# Design review: an antibody Fv against an EthD domain-containing protein

The target is a bacterial EthD domain-containing protein: MAQVVVNVLYHAPADPEAFESYYFGTHMPIAEKIPSVEKVVLLKGLPGPDGSPPPYYRLTQIWFADAAAMAAGMGSAEAQAATGDIPNFASGGATVMICQAG

The starting Fv, with heavy (H:) and light (L:) chains each numbered sequentially, is: VH: EVQLVESGGGLVKPGGSLRLSCAASGFAFEYHTMHWVRQTPEKRLEWVATILAIVGLTYFPDSVKGRFTISRDNAKNSLYLQMNSLRAEDTAVYYCAREYVVDPRDAIPVIDVWGQGTTVTVSS VL: DIVMTQTPLSLSVTPGQPASISCKSSQRLDDHNGNSLLNWYLQKPGQSPQLLIYYASNRFSGVPDRFSGSGSGTDFTLKISRVEAEDVGVYYCMQQKNHRRTFGGGTKVEIK

Backbone model:
Amino acid sequence: MAQVVVNVLYHAPADPEAFESYYFGTHMPIAEKIPSVEKVVLLKGLPGPDGSPPPYYRLTQIWFADAAAMAAGMGSAEAQAATGDIPNFASGGATVMICQAG
Amino acid sequence: EVQLVESGGGLVKPGGSLRLSCAASGFAFEYHTMHWVRQTPEKRLEWVATILAIVGLTYFPDSVKGRFTISRDNAKNSLYLQMNSLRAEDTAVYYCAREYVVDPRDAIPVIDVWGQGTTVTVSS
Amino acid sequence: DIVMTQTPLSLSVTPGQPASISCKSSQRLDDHNGNSLLNWYLQKPGQSPQLLIYYASNRFSGVPDRFSGSGSGTDFTLKISRVEAEDVGVYYCMQQKNHRRTFGGGTKVEIK
Repeated sequence: MAQVVVNVLYHAPADPEAFESYYFGTHMPIAEKIPSVEKVVLLKGLPGPDGSPPPYYRLTQIWFADAAAMAAGMGSAEAQAATGDIPNFASGGATVMICQAG
Repeated sequence: EVQLVESGGGLVKPGGSLRLSCAASGFAFEYHTMHWVRQTPEKRLEWVATILAIVGLTYFPDSVKGRFTISRDNAKNSLYLQMNSLRAEDTAVYYCAREYVVDPRDAIPVIDVWGQGTTVTVSS
Repeated sequence: DIVMTQTPLSLSVTPGQPASISCKSSQRLDDHNGNSLLNWYLQKPGQSPQLLIYYASNRFSGVPDRFSGSGSGTDFTLKISRVEAEDVGVYYCMQQKNHRRTFGGGTKVEIK
């Protein structure tokens, strides 16, 4: 079974320090309660080779063993709570892309 | 100032189709799970459809599964219900409803806001 | 689906007196965390439903403290300690277990 990744791509926030403080201090403790998750990878965008800003500020990857695990995890009340928390810190918003590993 | 305004109701013959719309305002629509709930002429409330925020997974009761489709357009802050193969028992007032998480740390999702409803009548 | 049974079907109450509404489910409504996934709604005449009590016993924001909910498992109760004229309408319980939602048949509360 192919793994499934939910990618949460955060756009640049108005206040990066406030974003970081809330993201690690409040948001991630909420998101870590999501069931059926294999792993979570937290990534921060780096400038391009020419010094240009990255297209996204941060990327959160939530890995699931398969589509059924993803549906169970992302369908949970815990996942809906984490989703609803995004506006509390992500002033630039977020784009979500669901991928199959391969 | 959270508001949900349904539209698209009307009279339709059995076997017909109808598309309902719901315009949302006053909140960050894209991060909220949304529902359709209908009220029959006998005043029974029946859940009809759910679409999750973000991942867009959908859920339906058996009574409408395969006939109804729920969708959303986050850019337009709009929720839709496509109703096909309509039957007399689908006659109802259809409400758009928002799910709200009372405290994200407690993970308690509830339906907290309902629109005014739009009336669908399925009759020969 | 989980069947929700409300009693009584209607209730005529003298103003200022208490009222009690029962909701029974065909299956337990507790989730893996011990929460009771049962909510109470009021639909006043000519209005859409409004949330009163969530997860069996919690008052939603703005709901007067004369409303209280209790119960667990399959048996749930909504109580109004002193019924006021503005409390007239139809009360519904709703369960939300396993991504599905079913409502009780409603209890009409009137002032006599």

All structures and binding outcomes here are computed predictions, untested by experiment.

1. H:A28V enlarges a CDR-H1 alanine that rests against target P87. The edit makes predicted binding weaker, so the starting design remains the reference, the best design so far. The valine holds no steady contact, which suggests that a branched side chain fits poorly beside the proline ring.

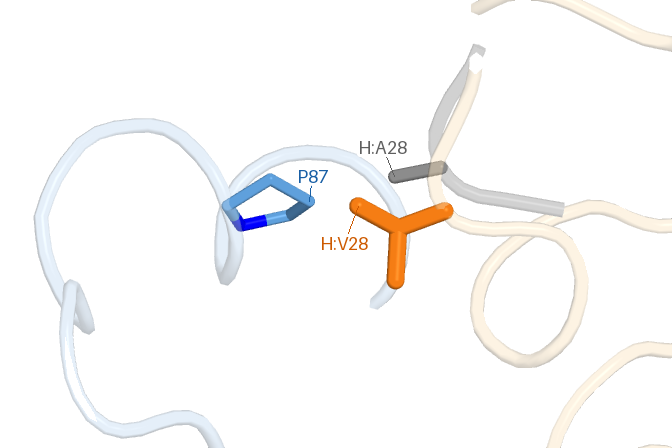
H:A28V beside target P87, with the old side chain gray, the new one orange and target residues blue. Here and below, any dashes link polar atoms that lie close in one sampled model; the description keeps to bonds found in a majority of the models.

2. H:P104Y replaces a CDR-H3 proline that only grazes target I30, A81 and D85. Introduced into this binder, it is a predicted improvement for binding, and the mutant becomes the reference. The tyrosine packs against all three plus G84 and hydrogen-bonds to the G84 backbone. Fuller coverage of this helical surface probably explains the gain.

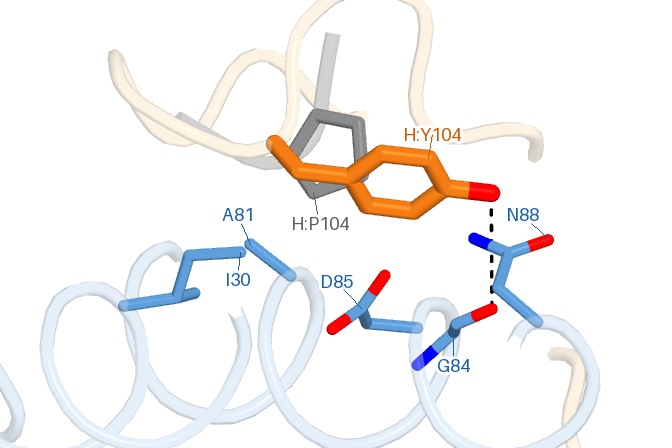
H:P104Y with target I30, A81, G84, D85 and N88.

3. This mutant combines H:Y31W, H:L52P, H:Y59M and L:H32Q. In CDR-H1, H:Y31 lies against target T83, I86 and P87 and hydrogen-bonds to the A94 backbone. In CDR-H2, H:L52 brushes target M74, G75 and Q80, and H:Y59 brushes A71 and G75. L:H32, in CDR-L1, hydrogen-bonds to target E78. If these edits were made, binding would be expected to suffer severely. No reliable binding pose emerges, and no single edit can be blamed.

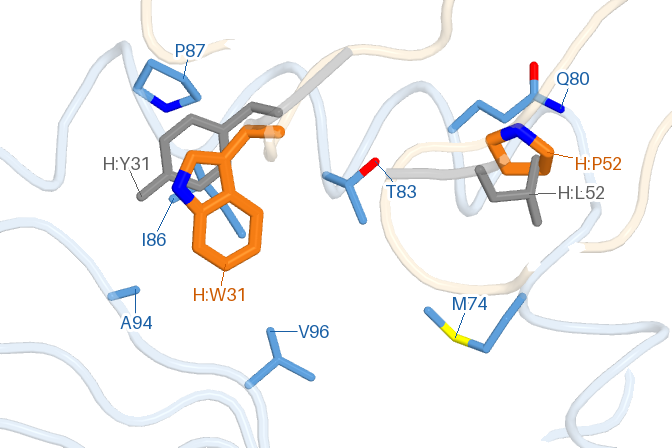
H:Y31W and H:L52P with target M74, Q80, T83, I86, P87, A94 and V96.

4. H:Y31T, H:T33L, H:E99L and H:Y104P come together. They replace the tyrosines bonded to target A94 and G84, along with two neighbours of target Q80: H:T33 in CDR-H1, which hydrogen-bonds to it, and H:E99 in CDR-H3, which just reaches it. When they enter the reference, predicted binding declines sharply. The complex cannot be modelled with confidence, though removing several hydrogen-bonding groups at once is a plausible cause.

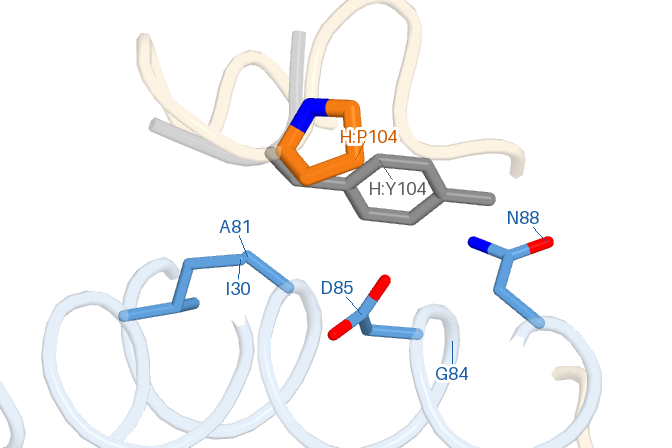
H:Y104P, overlaid on the reference pose, with target I30, A81, G84, D85 and N88.

5. H:L52W puts a large aromatic where leucine skims target M74, G75 and Q80. The computed verdict is strongly destabilizing for binding. The tryptophan packs against those residues and S76, so the contacts alone do not explain the loss. It may be too bulky to sit this close to the helix.

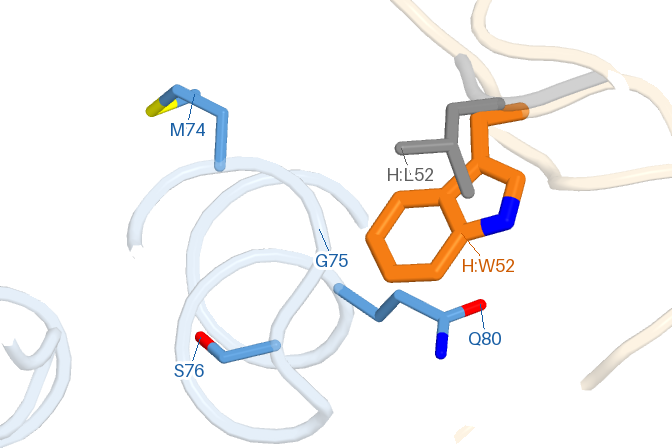
H:L52W with target M74, G75, S76 and Q80.

6. H:V101T swaps a methyl for a hydroxyl where CDR-H3 meets target A81. The predicted binding call is a loss. The threonine still touches A81, but the hydrogen bonds from H:T33 to target Q80 and from L:H32 to target E78 disappear. A polar group may suit this nonpolar contact poorly and unsettle its surroundings.

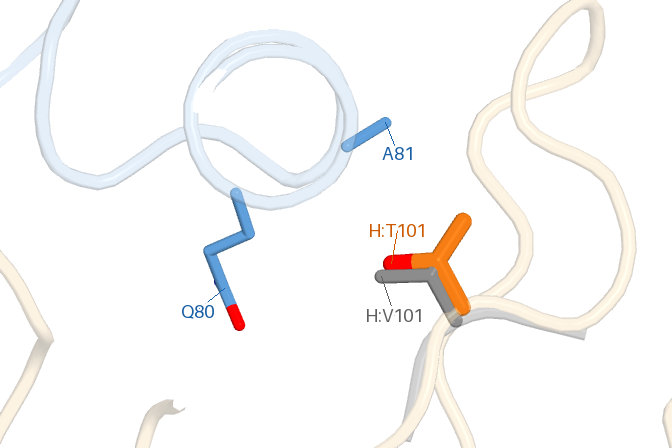
H:V101T with target Q80 and A81.

7. H:Y31F removes the tyrosine hydroxyl, while H:A53L, H:I54L and H:L57I reshape CDR-H2. There, H:A53 lightly touches target Q80 and T83, H:I54 sits on T83 and V96, and H:L57 sits on A71. The edits make predicted binding much weaker. H:F31 touches target I86, P87 and A94 but loses T83 and the hydrogen bond. H:L54 and H:I57 keep the old partners, while H:L53 settles on target T83 and H:L52 on G75. The missing bond is a likely contributor, although this mutant does not isolate it.

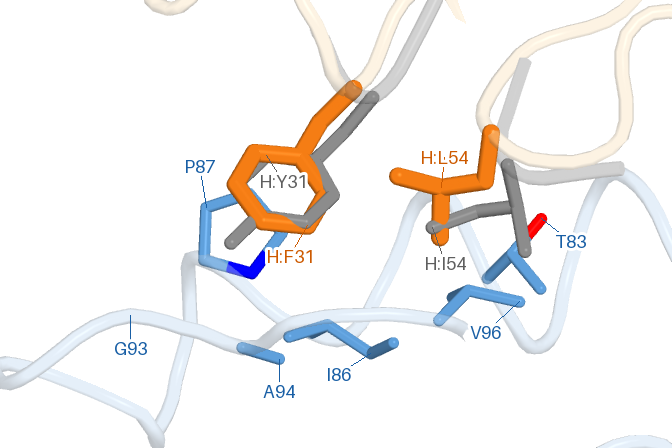
H:Y31F and H:I54L with target T83, I86, P87, G93, A94 and V96.

8. H:Y31N and H:Y59N turn two tyrosines into small amides, one on the target's T83, I86 and P87 patch and one at the fringe of A71 and G75. Introduced together, they are a large setback for predicted binding. No dependable pose results. Asparagine is probably too short to replace both the packing and the hydrogen bond of H:Y31, but the second edit may contribute.

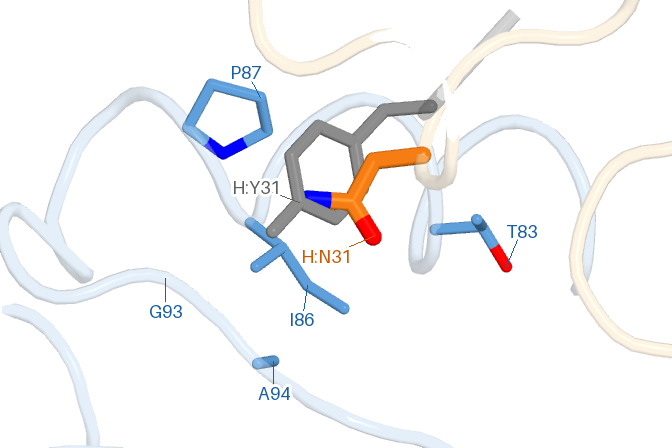
H:Y31N with target T83, I86, P87, G93 and A94.

9. H:Y31R alone changes the residue that covers target T83, I86 and P87 and bonds to A94. If it were made, binding would be badly compromised, according to the prediction. The Fv can no longer be placed with confidence. A flexible, charged side chain seems a poor substitute for a flat ring on this largely nonpolar patch.

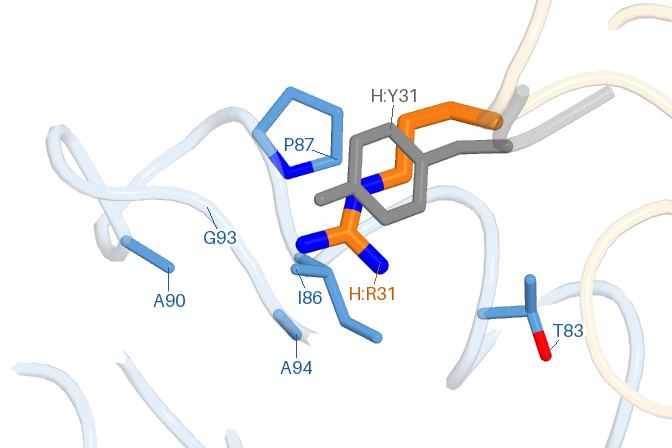
H:Y31R, overlaid on the reference pose, with target T83, I86, P87, A90, G93 and A94.

10. H:Y104S shortens the side chain that spans target I30, A81, G84 and D85. When it enters the reference, modelled binding declines. The serine retains only I30, and its hydroxyl presumably cannot reach the G84 backbone.

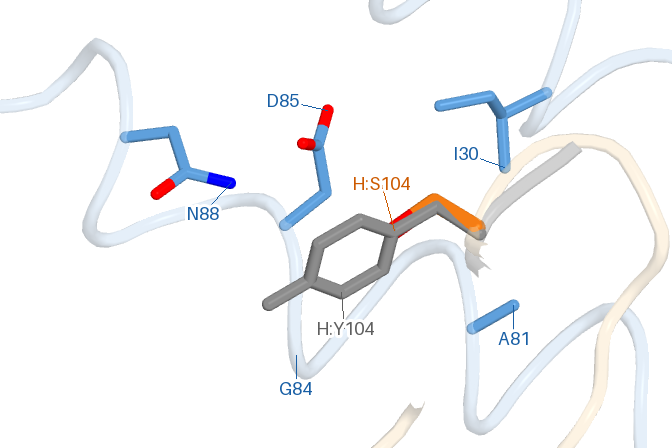
H:Y104S with target I30, A81, G84, D85 and N88.

11. H:T33S takes a methyl from the residue that hydrogen-bonds to target Q80. The computed verdict is roughly neutral for binding, and the reference keeps threonine. Serine makes the same bond, so the methyl appears to add little.

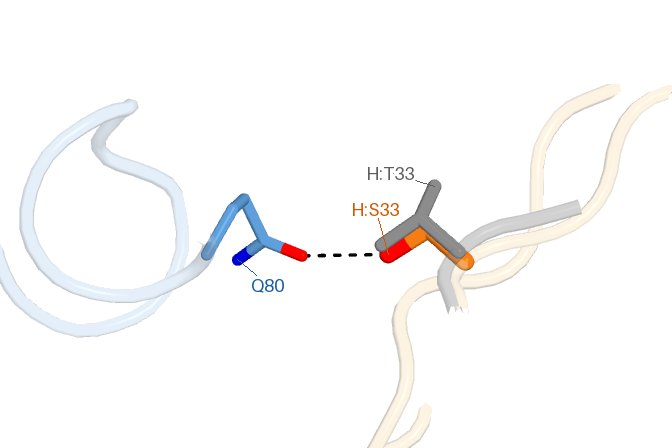
H:T33S with target Q80.

12. H:L52N and H:I54L alter the leucine loosely touching target M74, G75 and Q80 and the isoleucine on T83 and V96. The predicted binding call is a gain, and both edits join the reference. H:N52 hydrogen-bonds to the target M74 backbone and packs against Q80, while H:L54 keeps the same partners. H:L57 also reaches target M74, although L:H99 in CDR-L3 loses a hydrogen bond to the G75 backbone. A compact amide pairing with exposed backbone may drive the gain, but neither edit is tested alone.

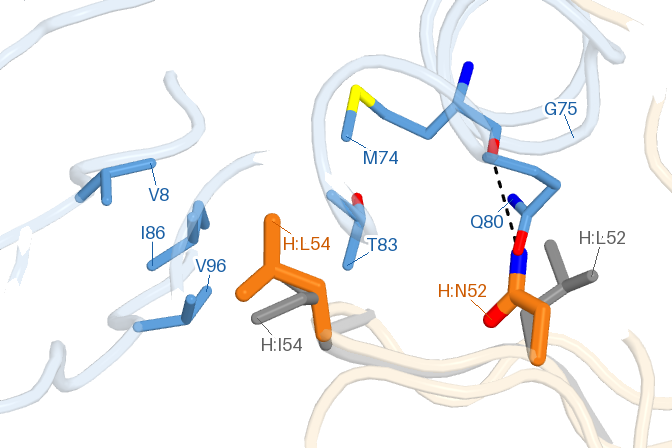
H:I54L and H:L52N with target V8, M74, G75, Q80, T83, I86 and V96.

13. H:A107L enlarges a CDR-H3 alanine tucked against target A77 and E78. It makes predicted binding far weaker. The leucine contacts target I30 instead, and H:Y104 loses its hold on A81 and G84, hydrogen bond included. L:H99 regains its bond to target G75, which does not compensate. The added bulk probably shifts the loop.

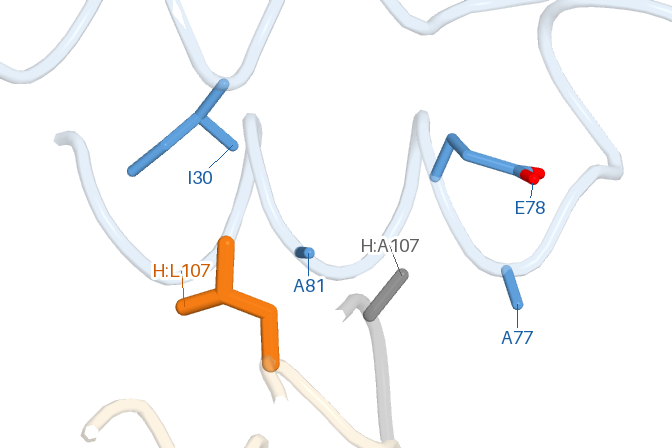
H:A107L with target I30, A77, E78 and A81.

14. H:T33L, H:L54F, H:V55W and H:V101Q all add size. In the reference, H:T33 bonds to target Q80, H:L54 touches T83 and V96, H:V55 in CDR-H2 touches V6, M74 and I98, and H:V101 touches A81. Introduced into this binder, the set is a major predicted setback. Most partners remain, but H:W55 trades target I98 for V96, the hydrogen bonds from H:T33 and H:N52 are gone, and H:P109 leaves target A77. Crowding is plausible, though it cannot be assigned to one edit.

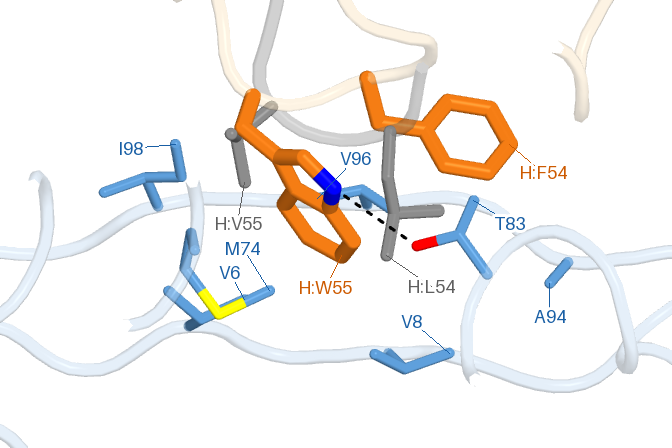
H:V55W and H:L54F with target V6, V8, M74, T83, A94, V96 and I98.

15. H:Y31R recurs, now alongside H:N52 and H:L54, with the tyrosine still engaging target T83, I86, P87 and A94. If the edit were made here, binding would be expected to fall steeply. Again no trustworthy pose appears, suggesting that the revised CDR-H2 cannot make up for the tyrosine.

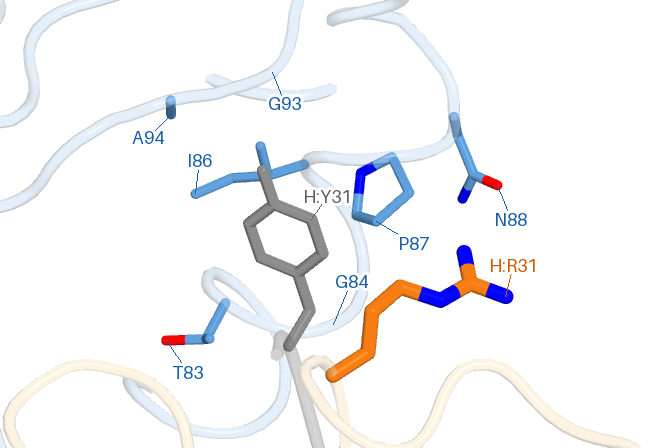
H:Y31R with target T83, G84, I86, P87, N88, G93 and A94.

16. This mutant carries H:H32E, H:E99D, H:Y104P and H:I108L. H:H32 in CDR-H1 and H:I108 in CDR-H3 lack stable target contacts, H:E99 grazes target Q80, and H:Y104 covers I30, A81, G84 and D85. When the edits enter the reference, predicted binding improves, and all four are kept. H:D99 hydrogen-bonds to target Q80 through both backbone and side chain, while H:T33 gives up its own bond there. H:P104 loses target G84 but packs against I30, A81 and D85. H:E32 just reaches target G84, and H:L108 makes no lasting contact. Elsewhere, H:V55 gains target M70, H:V101 gains Q80 and H:R105 gains I30. The shorter aspartate may seat CDR-H3 closely enough for proline to suffice, but the edits' separate effects are unknown.

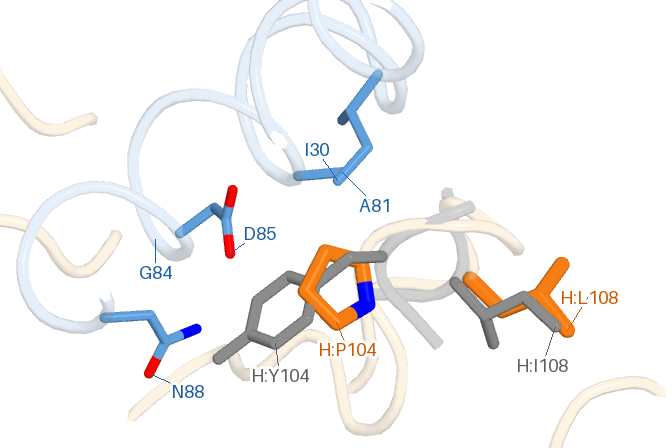
H:Y104P and H:I108L with target I30, A81, G84, D85 and N88.

Mutant 16 is the best design overall, with a confidently modelled interface and predicted binding far better than the start. Its net edits are H:H32E, H:L52N, H:I54L, H:E99D and H:I108L.

Its sequence is: VH: EVQLVESGGGLVKPGGSLRLSCAASGFAFEYETMHWVRQTPEKRLEWVATINALVGLTYFPDSVKGRFTISRDNAKNSLYLQMNSLRAEDTAVYYCARDYVVDPRDALPVIDVWGQGTTVTVSS VL: DIVMTQTPLSLSVTPGQPASISCKSSQRLDDHNGNSLLNWYLQKPGQSPQLLIYYASNRFSGVPDRFSGSGSGTDFTLKISRVEAEDVGVYYCMQQKNHRRTFGGGTKVEIK

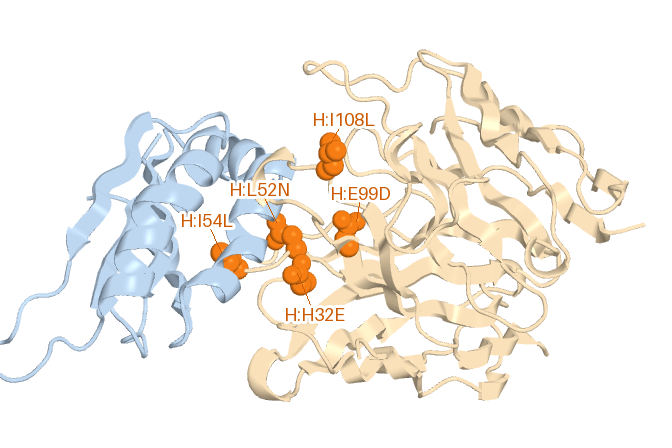
The final complex, with the target pale blue, the binder pale orange and side chains that differ from the start as orange spheres.

Against this target, the predictions favor a mostly heavy-chain interface that combines close packing with hydrogen bonds to Q80 and the target backbone. The clearest preference is for H:Y31, which covers target T83, I86 and P87 and bonds to A94. Every mutant lacking it fares far worse, although only arginine is tested alone. Compact polar residues suit the region around target M74 and Q80, as with H:N52 and H:D99, each introduced with other edits. Either threonine or serine serves at H:33.

Modest aliphatic residues are favored for packing: H:L54, H:V55 and H:L57 across target M70, A71, M74, V96 and I98, and H:V101 on A81. At H:104, tyrosine beats proline and serine in single edits, yet proline serves in the final loop. The predictions favor keeping alanine at H:28 and H:107, and avoiding tryptophan at H:52, a polar threonine at H:101 and the enlargement of several contact residues at once.